The target was an Hpt (histidine phosphotransfer) domain protein from Pseudomonadota. Its binding site was almost entirely helical, a mixture of hydrophobic and polar side chains, and the binder was a 123-residue nanobody.

Target sequence: MSIDGFESLLALYRMSLKDSRQRVRRYWEALGSGELAEQEVEATVNDLRSQLHKLAGSAGSYGFDGLGDQARAMERFWMTWLAHSPNRRPGAAQAGRSLDGNYQRLLKMLDDAIAVASQASQAQE

Starting nanobody: QVQLVESGGGLVQAGGSLRLSCAASESTSSFQAMGWFRQAPGPEREFVATINWSGDITYYRNSVKGRFTISRDNAKNTVYLQMNNMKPEDTAVYYCAAGDFLPGRSPDGGIYWGQGTQVTVSS

The predicted pose of the binder on its target:
């Protein structure tokens, strides 16, 4: 971090957290609906995994180690799921139900991180 | 490597308006967040407004809410800051920033900065 101060960088990261929350929720709900075409299921899981990867790799740098760890665990689950052929894995909706507790924790951690980053930015006023 | 170029800065009377543009040299589809920051003499660079990739989530510094509007045009790889009812305290160098937040992507942790454009509000 050169001359910009941690609080300014938190403002940009806060927006990325809001974007990630929106995308993760959209993908999770789509997978749970049972309405995706077969070709769309893997693409949606990979998009979800990509968002989890970004969170896992970035959150610790901004002081959100718990969020990063939670995202990493969920990313690893979906990487394993993707590594099996459709004939050798549960459907994505069923797999997601087994992770519902983890998903709700992730959303909570995202909301908490967004709130912390918002307070830091507003405090400069 | 992405480059961000700000334009539209200049001198404006108090109460006036300016529109800043930030053009990216490549597609901005990988950036989850873009925003405007400003730096006046003395204090550190402060956040002004941020926007997500789809443009439907925005967030503003309290002192500019209702006066400034951030928007983006993804077809042009451009982010805008419309500044209305400007005040002398808005005088600063304005910087565009963008973040993909991918690990190991840049020295600033996946964050890219423009060179800045001067905005001066006279009373």
């Amino acid at each position: 971090m050169s001359i910009d101060g941690f609080e300014s960088l938190l403002a940009l990261y806060r927006m990325s957290l809001k974007d990630s929350r929106q995308r993760v929720r959209r993908y999770w709900e789509a997978l749970g609906s049972g309405e995706l075409a077969e070709q769309e299921v893997e693409a949606t899981v990979n998009d979800l995994r990509s968002q989890l990867h970004k969170l896992a790799g970035s959150a610790g740098s901004y002081g959100f180690d718990g969020l990063g760890d939670q995202a990493r665990a969920m990313e690893r689950f979906w990487m394993t799921w993707l590594a099996h052929s459709p004939n050798r894995r549960p459907g994505a909706a069923q797999a997601g139900r087994s992770l519902d507790g983890n998903y709700q924790r992730l959303l909570k951690m995202l909301d908490d991180a967004i709130a912390v980053a918002s307070q830091a930015s507003q405090a400069q006023e | 490597q992405v480059q961000l170029v700000e334009s539209g800065g200049g001198l404006v009377q108090a109460g006036g308006s300016l529109r800043l543009s930030c053009a990216a040299s490549e597609s901005t589809s990988s950036f989850q967040a873009m925003g405007w920051f400003r730096q006046a003499p003395g204090p550190e660079r402060e956040f002004v407004a941020t926007i997500n990739w789809s443009g439907d989530i925005t967030y503003y510094r309290n002192s500019v809410k209702g006066r400034f509007t951030i928007s983006r045009d993804n077809a042009k790889n451009t982010v805008y800051l419309q500044m209305n009812n400007m005040k002398p305290e808005d005088t600063a160098v304005y910087y565009c920033a963008a973040g993909d937040f991918l690990p190991g992507r840049s020295p600033d942790g996946g964050i890219y900065w423009g060179q800045g454009t001067q905005v001066t509000v006279s009373s």

Residues were numbered sequentially along each chain, not by an antibody scheme, and every swap was made in the binder. All structures and changes in binding were computational predictions, unconfirmed by measurement.

In the starting model, the binder's Ala33 (CDR1), Thr50 (CDR2) and Phe101 (CDR3) lay along a target helix bearing Leu12, Met15 and Ser16. The binder's Gln32 hydrogen-bonded to the target's Asp19, Ser20 and Gln51.

Compared with the starting design, the variant carrying A33M, W53Y and I57W showed a large loss of predicted affinity. Ala33 had fitted against the target's Leu12, Met15 and Ser16, and Ile57 against Met15, Lys18 and Gln22, while Trp53 only grazed the target. No reliable complex emerged. Added bulk at 33 or 57 may have crowded the helix.

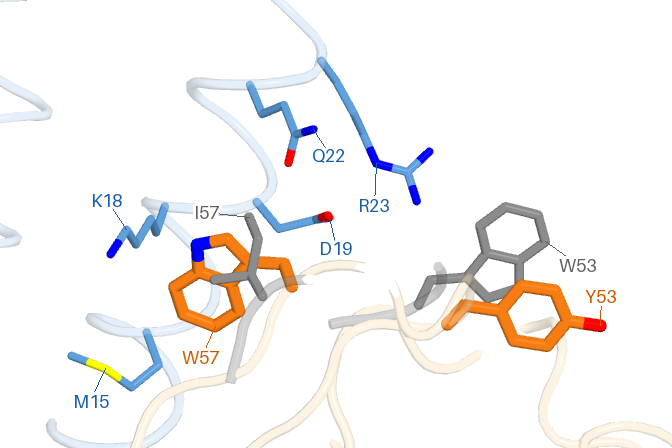
I57W and W53Y near the target's Met15, Lys18, Asp19, Gln22 and Arg23, with old side chains gray, new ones orange and target residues blue. The close-ups each come from a single predicted structure, whose polar contacts are dashed; a bond that most other predictions lack is treated as absent in the text.

When I51R was made in CDR2, predicted binding stayed about level. Arginine, like isoleucine, only brushed the target's Met15, which probably explained why a charge was tolerated. The starting design remained the running best.

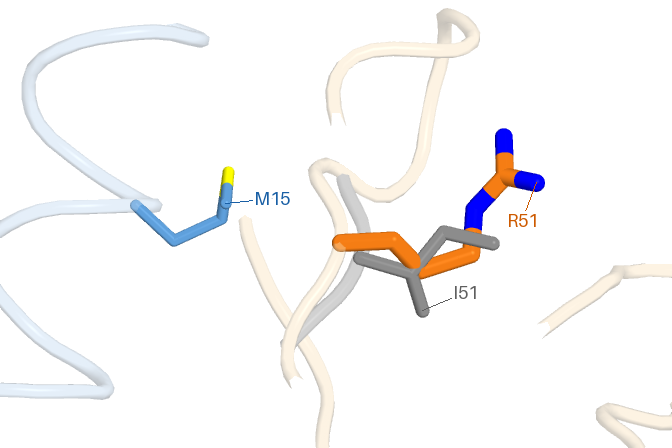
I51R beside the target's Met15.

The verdict on Q32L, G35T and D100L was much poorer predicted binding. Gly35 and Asp100 had made little contact, but leucine could not supply the hydrogen bonds of Gln32. That was a plausible cause, although the variant gave no dependable pose to inspect.

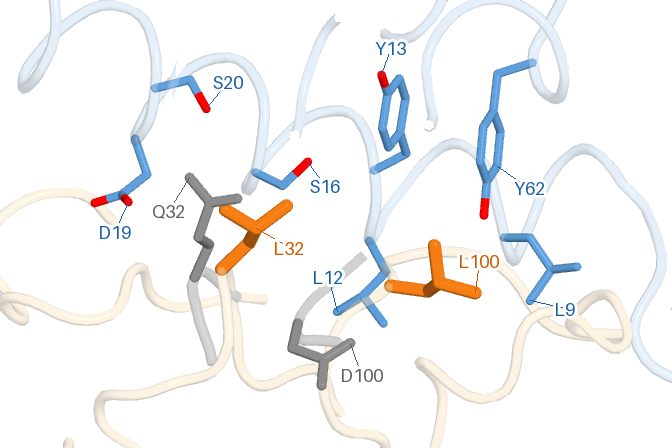
Q32L and D100L laid onto the earlier pose, with the target's Leu12, Ser16, Asp19 and Ser20.

Relative to the running best, the binder carrying T50L gained predicted affinity. Threonine had packed on the target's Met15, whereas leucine reached Ala11 and Leu12. A longer, wholly nonpolar side chain apparently suited this hydrophobic patch, even though the binder's Tyr59 lost its hydrogen bond to the target's Gln122. This variant became the running best.

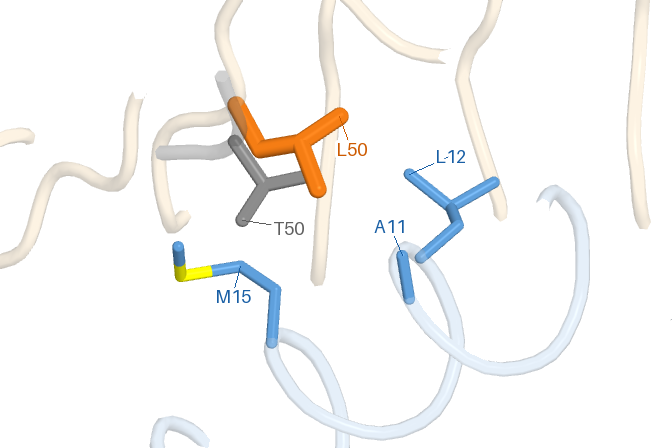
T50L with the target's Ala11, Leu12 and Met15.

With F101T in CDR3, predicted binding fell steeply. The phenyl ring had rested among the target's Leu12, Tyr13, Ser16 and Tyr62, and without it the complex could not be modelled with confidence. Threonine was presumably too small and polar to cover this partly aromatic surface.

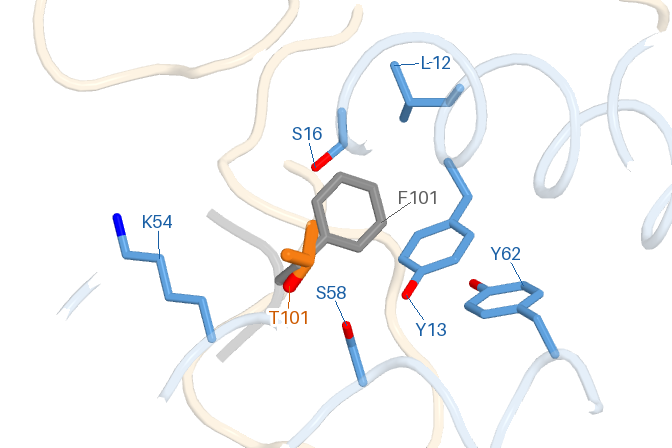
F101T among the target's Leu12, Tyr13, Ser16 and Tyr62.

For Y59F, F101I and P103A together, the result was far weaker predicted binding. Ile101 kept only the target's Leu12 from the ring's former partners, Ala103 met Lys54 where proline had met Gly57, and the pose shifted. Phe59 packed more closely on the target's Arg14, Met15 and Lys18. The pattern suggested, without isolating it, that hydrophobicity alone could not replace the ring at 101.

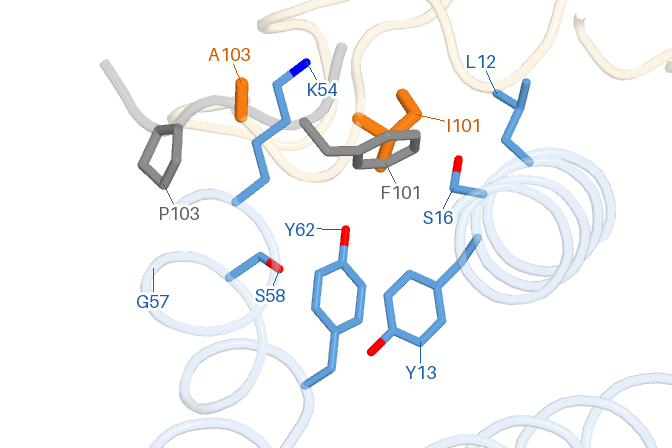
F101I and P103A near the target's Leu12, Tyr13, Lys54, Gly57 and Tyr62.

Against the running best, the variant with I51F, I57V and I111V showed a large drop in predicted affinity. Phe51 still skimmed the target's Met15, Val57 retained Met15 and Lys18, and Val111 in CDR3 added Leu9 to Leu12. The binder's Gln32 lost its hydrogen bond to the target's Gln51, but the contacts did little to explain so large a fall.

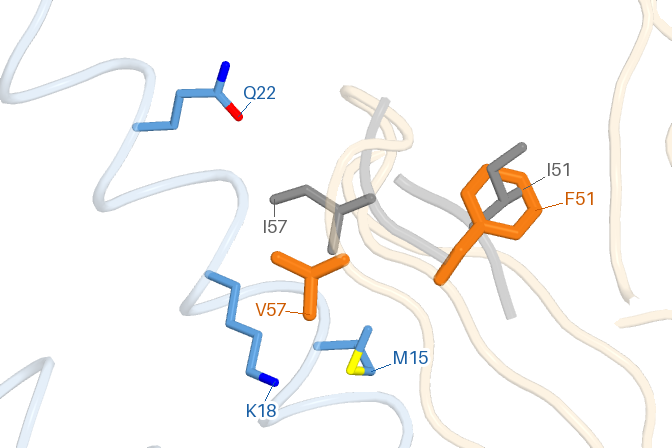
I57V and I51F near the target's Met15, Lys18 and Gln22.

When P103T was made alone, predicted binding went down sharply. Threonine packed on the target's Gly57 just as proline had. Elsewhere the binder's Asp100 gained a salt bridge to the target's Lys54, and the bond to the target's Gln51 was again lost. Proline restricts the backbone, so its value may have lain in shaping CDR3.

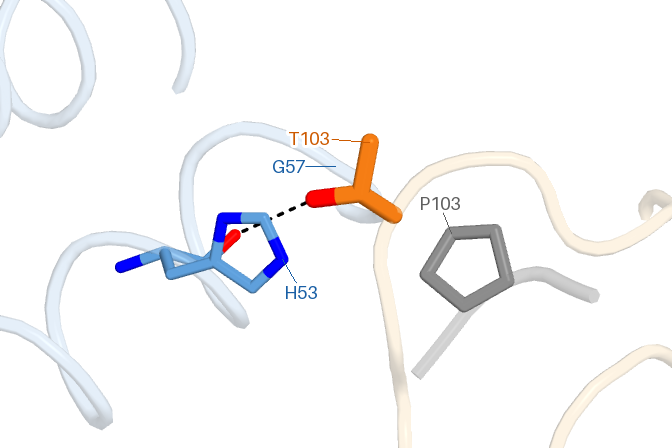
P103T with the target's His53 and Gly57, the old binder laid onto the new pose.

The outcome for F31T, A33I and D56Y was much poorer predicted binding, with no trustworthy pose. Phe31 had only grazed the target's Arg23, but Asp56 had hydrogen-bonded to Gln22 and Ala33 had sat against the helix. Crowding at 33 was again possible, though inseparable from the other swaps.

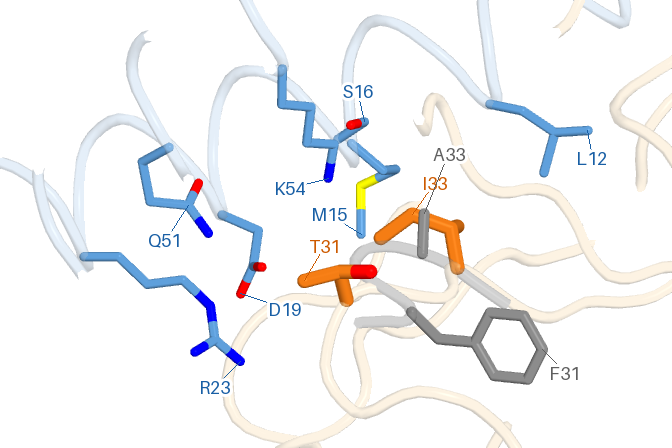
A33I and F31T near the target's Leu12, Met15, Ser16 and Arg23.

In comparison to the running best, the binder carrying T58I, A97S and D100S lost a great deal of predicted affinity. Thr58 and Asp100 had lain just within reach of the target's Met15 and Lys54, respectively, and Ala97 had no consistent partner. These sparse contacts did not explain why no reliable complex formed.

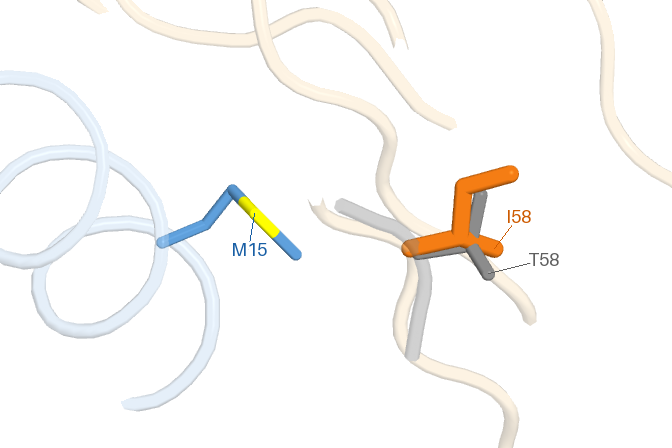
T58I laid onto the earlier pose, beside the target's Met15.

With L50I, I51P and F101D, predicted binding dropped heavily, and the binder could not be placed confidently. Aspartate substituted a charge for the ring at 101, proline may have distorted the strand leading into CDR2, and isoleucine reshaped the contact with the target's Ala11 and Leu12. Any of these could have contributed.

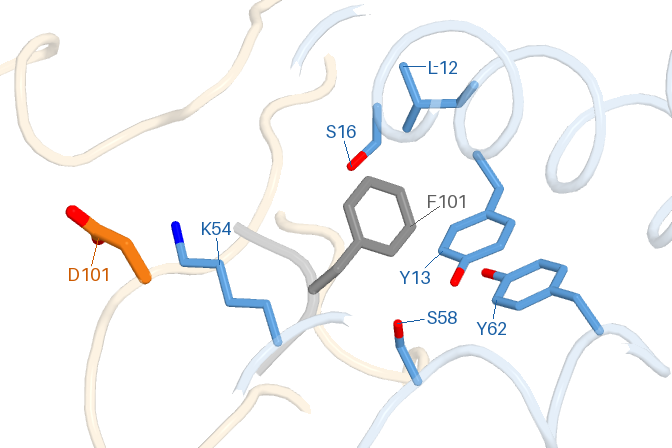
F101D laid onto the earlier pose, among the target's Leu12, Tyr13, Ser16 and Tyr62.

The net result of I51N, D56E and Y59F was essentially unaffected predicted binding. Glu56 kept the hydrogen bond to the target's Gln22 and added a salt bridge to Arg26, Phe59 packed on Arg14, Met15 and Lys18, and Asn51 stayed peripheral. The binder's Ala33 lost contact with the target's Ser16. Additional contacts brought no advantage, and the T50L design remained the running best.

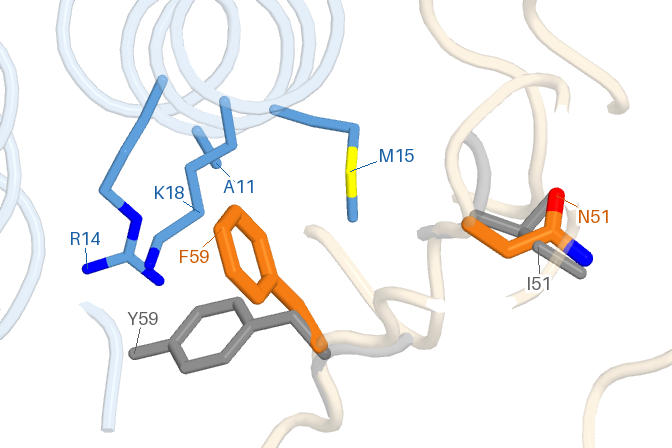
Y59F and I51N near the target's Arg14, Met15 and Lys18.

Compared with the running best, the D56N variant showed a loss of predicted affinity. Aspartate had hydrogen-bonded to the target's Gln22, which the neutral asparagine scarcely reached. Since glutamate had preserved that bond, a carboxylate seemed the better partner here.

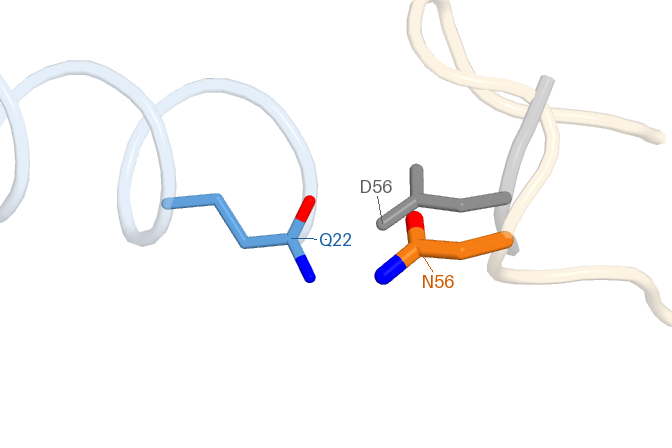
D56N beside the target's Gln22.

When I51G was introduced, predicted binding went down. Contact with the target's Met15 stayed marginal, but the binder's Phe47, Trp53 and Ile111 lost their packing on the target's Ala11, Arg23 and Leu12, respectively. Because arginine and asparagine had been tolerated, the likely difficulty was the flexibility that came with having no side chain.

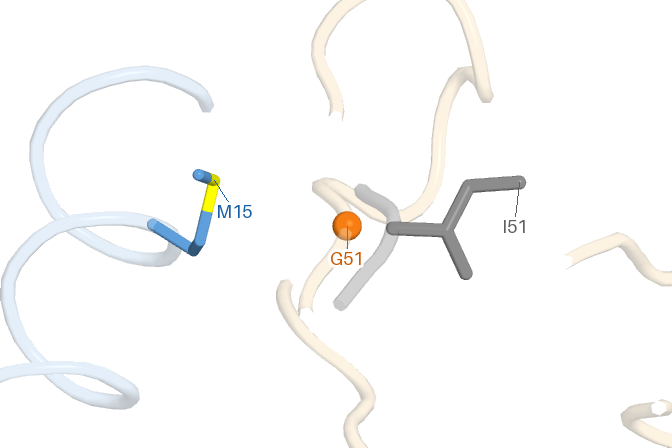
I51G beside the target's Met15.

The verdict on I51R, I57S and L102T was improved predicted binding. Arg51 remained peripheral, Ser57 largely gave up isoleucine's packing on the target's Met15 and Lys18, and Thr102 packed on Lys54 as leucine had. The binder's Ser54 gained backbone and side-chain hydrogen bonds to the target's Asp19, and framework Phe37 reached the target's Leu9, while some contacts, including the bond to the target's Gln51, were lost. A smaller residue at 57 may have let CDR2 settle closer, but no single swap could be credited. All three were carried forward with T50L as the running best.

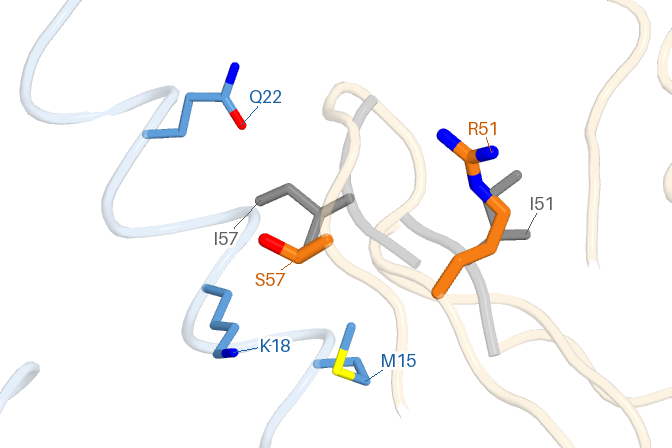
I57S and I51R near the target's Met15, Lys18 and Gln22.

Against this running best, the binder carrying L50E showed a large loss of predicted affinity and no credible pose. Leu50 had by then been packing on the target's Ala11, Leu12 and Met15. Burying a carboxylate there would be costly, consistent with the earlier preference for leucine over threonine.

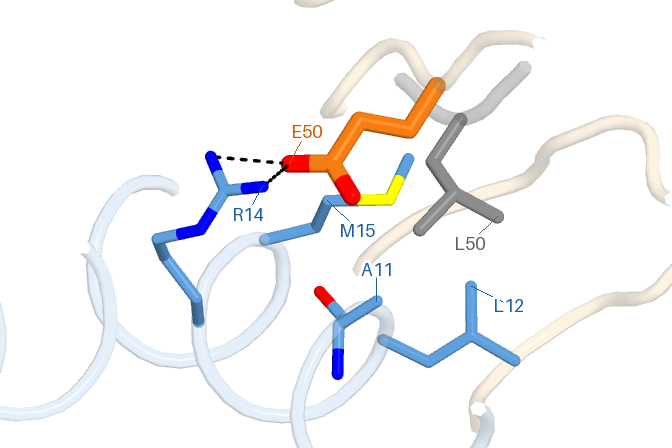
L50E near the target's Ala11, Leu12, Arg14 and Met15.

With S54T, T102L and P103V, predicted binding fell a long way. Thr54 kept the side-chain hydrogen bond to the target's Asp19 but lost the backbone one, and Leu102 still packed on Lys54. Val103 found no steady partner where proline had lain on the target's His53. Removal of the proline was a reasonable suspect, given P103T, but was not isolated here.

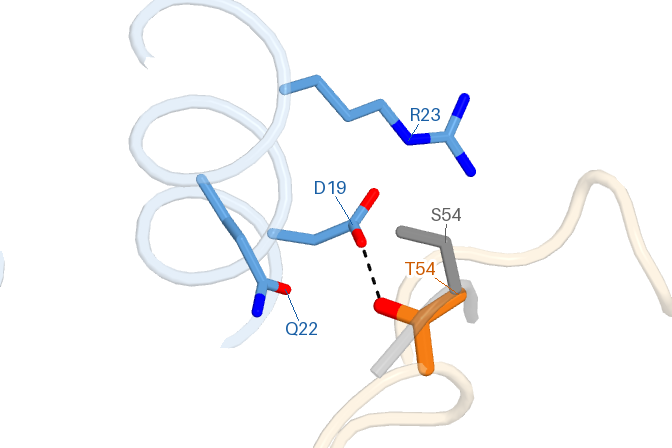
S54T with the target's Asp19, Gln22 and Arg23.

For Q32R, S57R and P103L, the result was far poorer predicted binding, without a dependable complex. Gln32 had hydrogen-bonded to the target's Ser20 and packed on Ser16, Asp19 and Lys54. Arginines at 32 and 57 may have been too bulky, or repelled by the target's Lys54 and Lys18, and the proline was again missing.

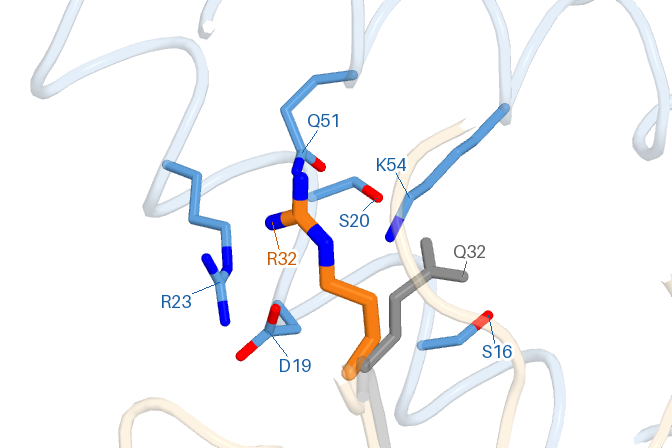
Q32R laid onto the earlier pose, with the target's Ser16, Asp19, Ser20 and Lys54.

The best design overall therefore carried T50L, I51R, I57S and L102T. It had a confidently modelled interface and was predicted to bind far better than the starting nanobody.

Final sequence: QVQLVESGGGLVQAGGSLRLSCAASESTSSFQAMGWFRQAPGPEREFVALRNWSGDSTYYRNSVKGRFTISRDNAKNTVYLQMNNMKPEDTAVYYCAAGDFTPGRSPDGGIYWGQGTQVTVSS

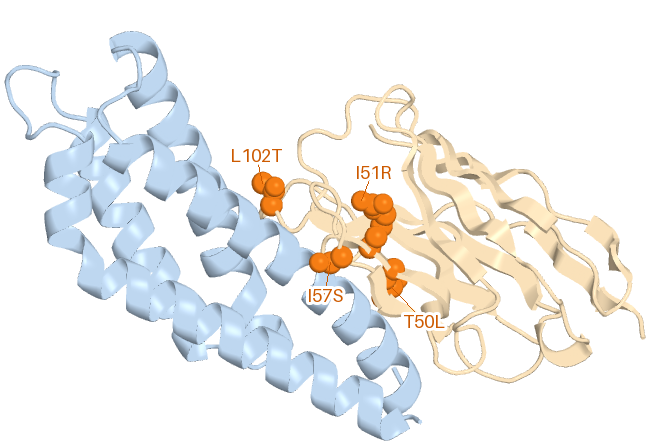
The whole final complex, with the target pale blue, the binder pale orange and side chains differing from the start as orange spheres.

Taken together, the predictions favored a hydrophobic center with polar edges. The clearest preferences in the binder were leucine at 50, against the target's Ala11, Leu12 and Met15; phenylalanine at 101, against Tyr13, Ser16, Ser58 and Tyr62; and proline at 103, probably to hold CDR3 in shape. Framework Phe37 and Phe47 extended the packing along the same helix as Leu50.

At the edges, the predictions favored an acidic residue at binder position 56 and, on the weaker evidence of combined swaps, Gln32 bonding to the target's Ser20, Ser54 bonding to Asp19, Asp100 pairing with Lys54, and small residues at 33 and 57. Binder position 51 tolerated polar side chains, but glycine was disfavored. The changes to avoid were a charge at 50, loss of the ring at 101 or the proline at 103, and probably added bulk at 33 or 57.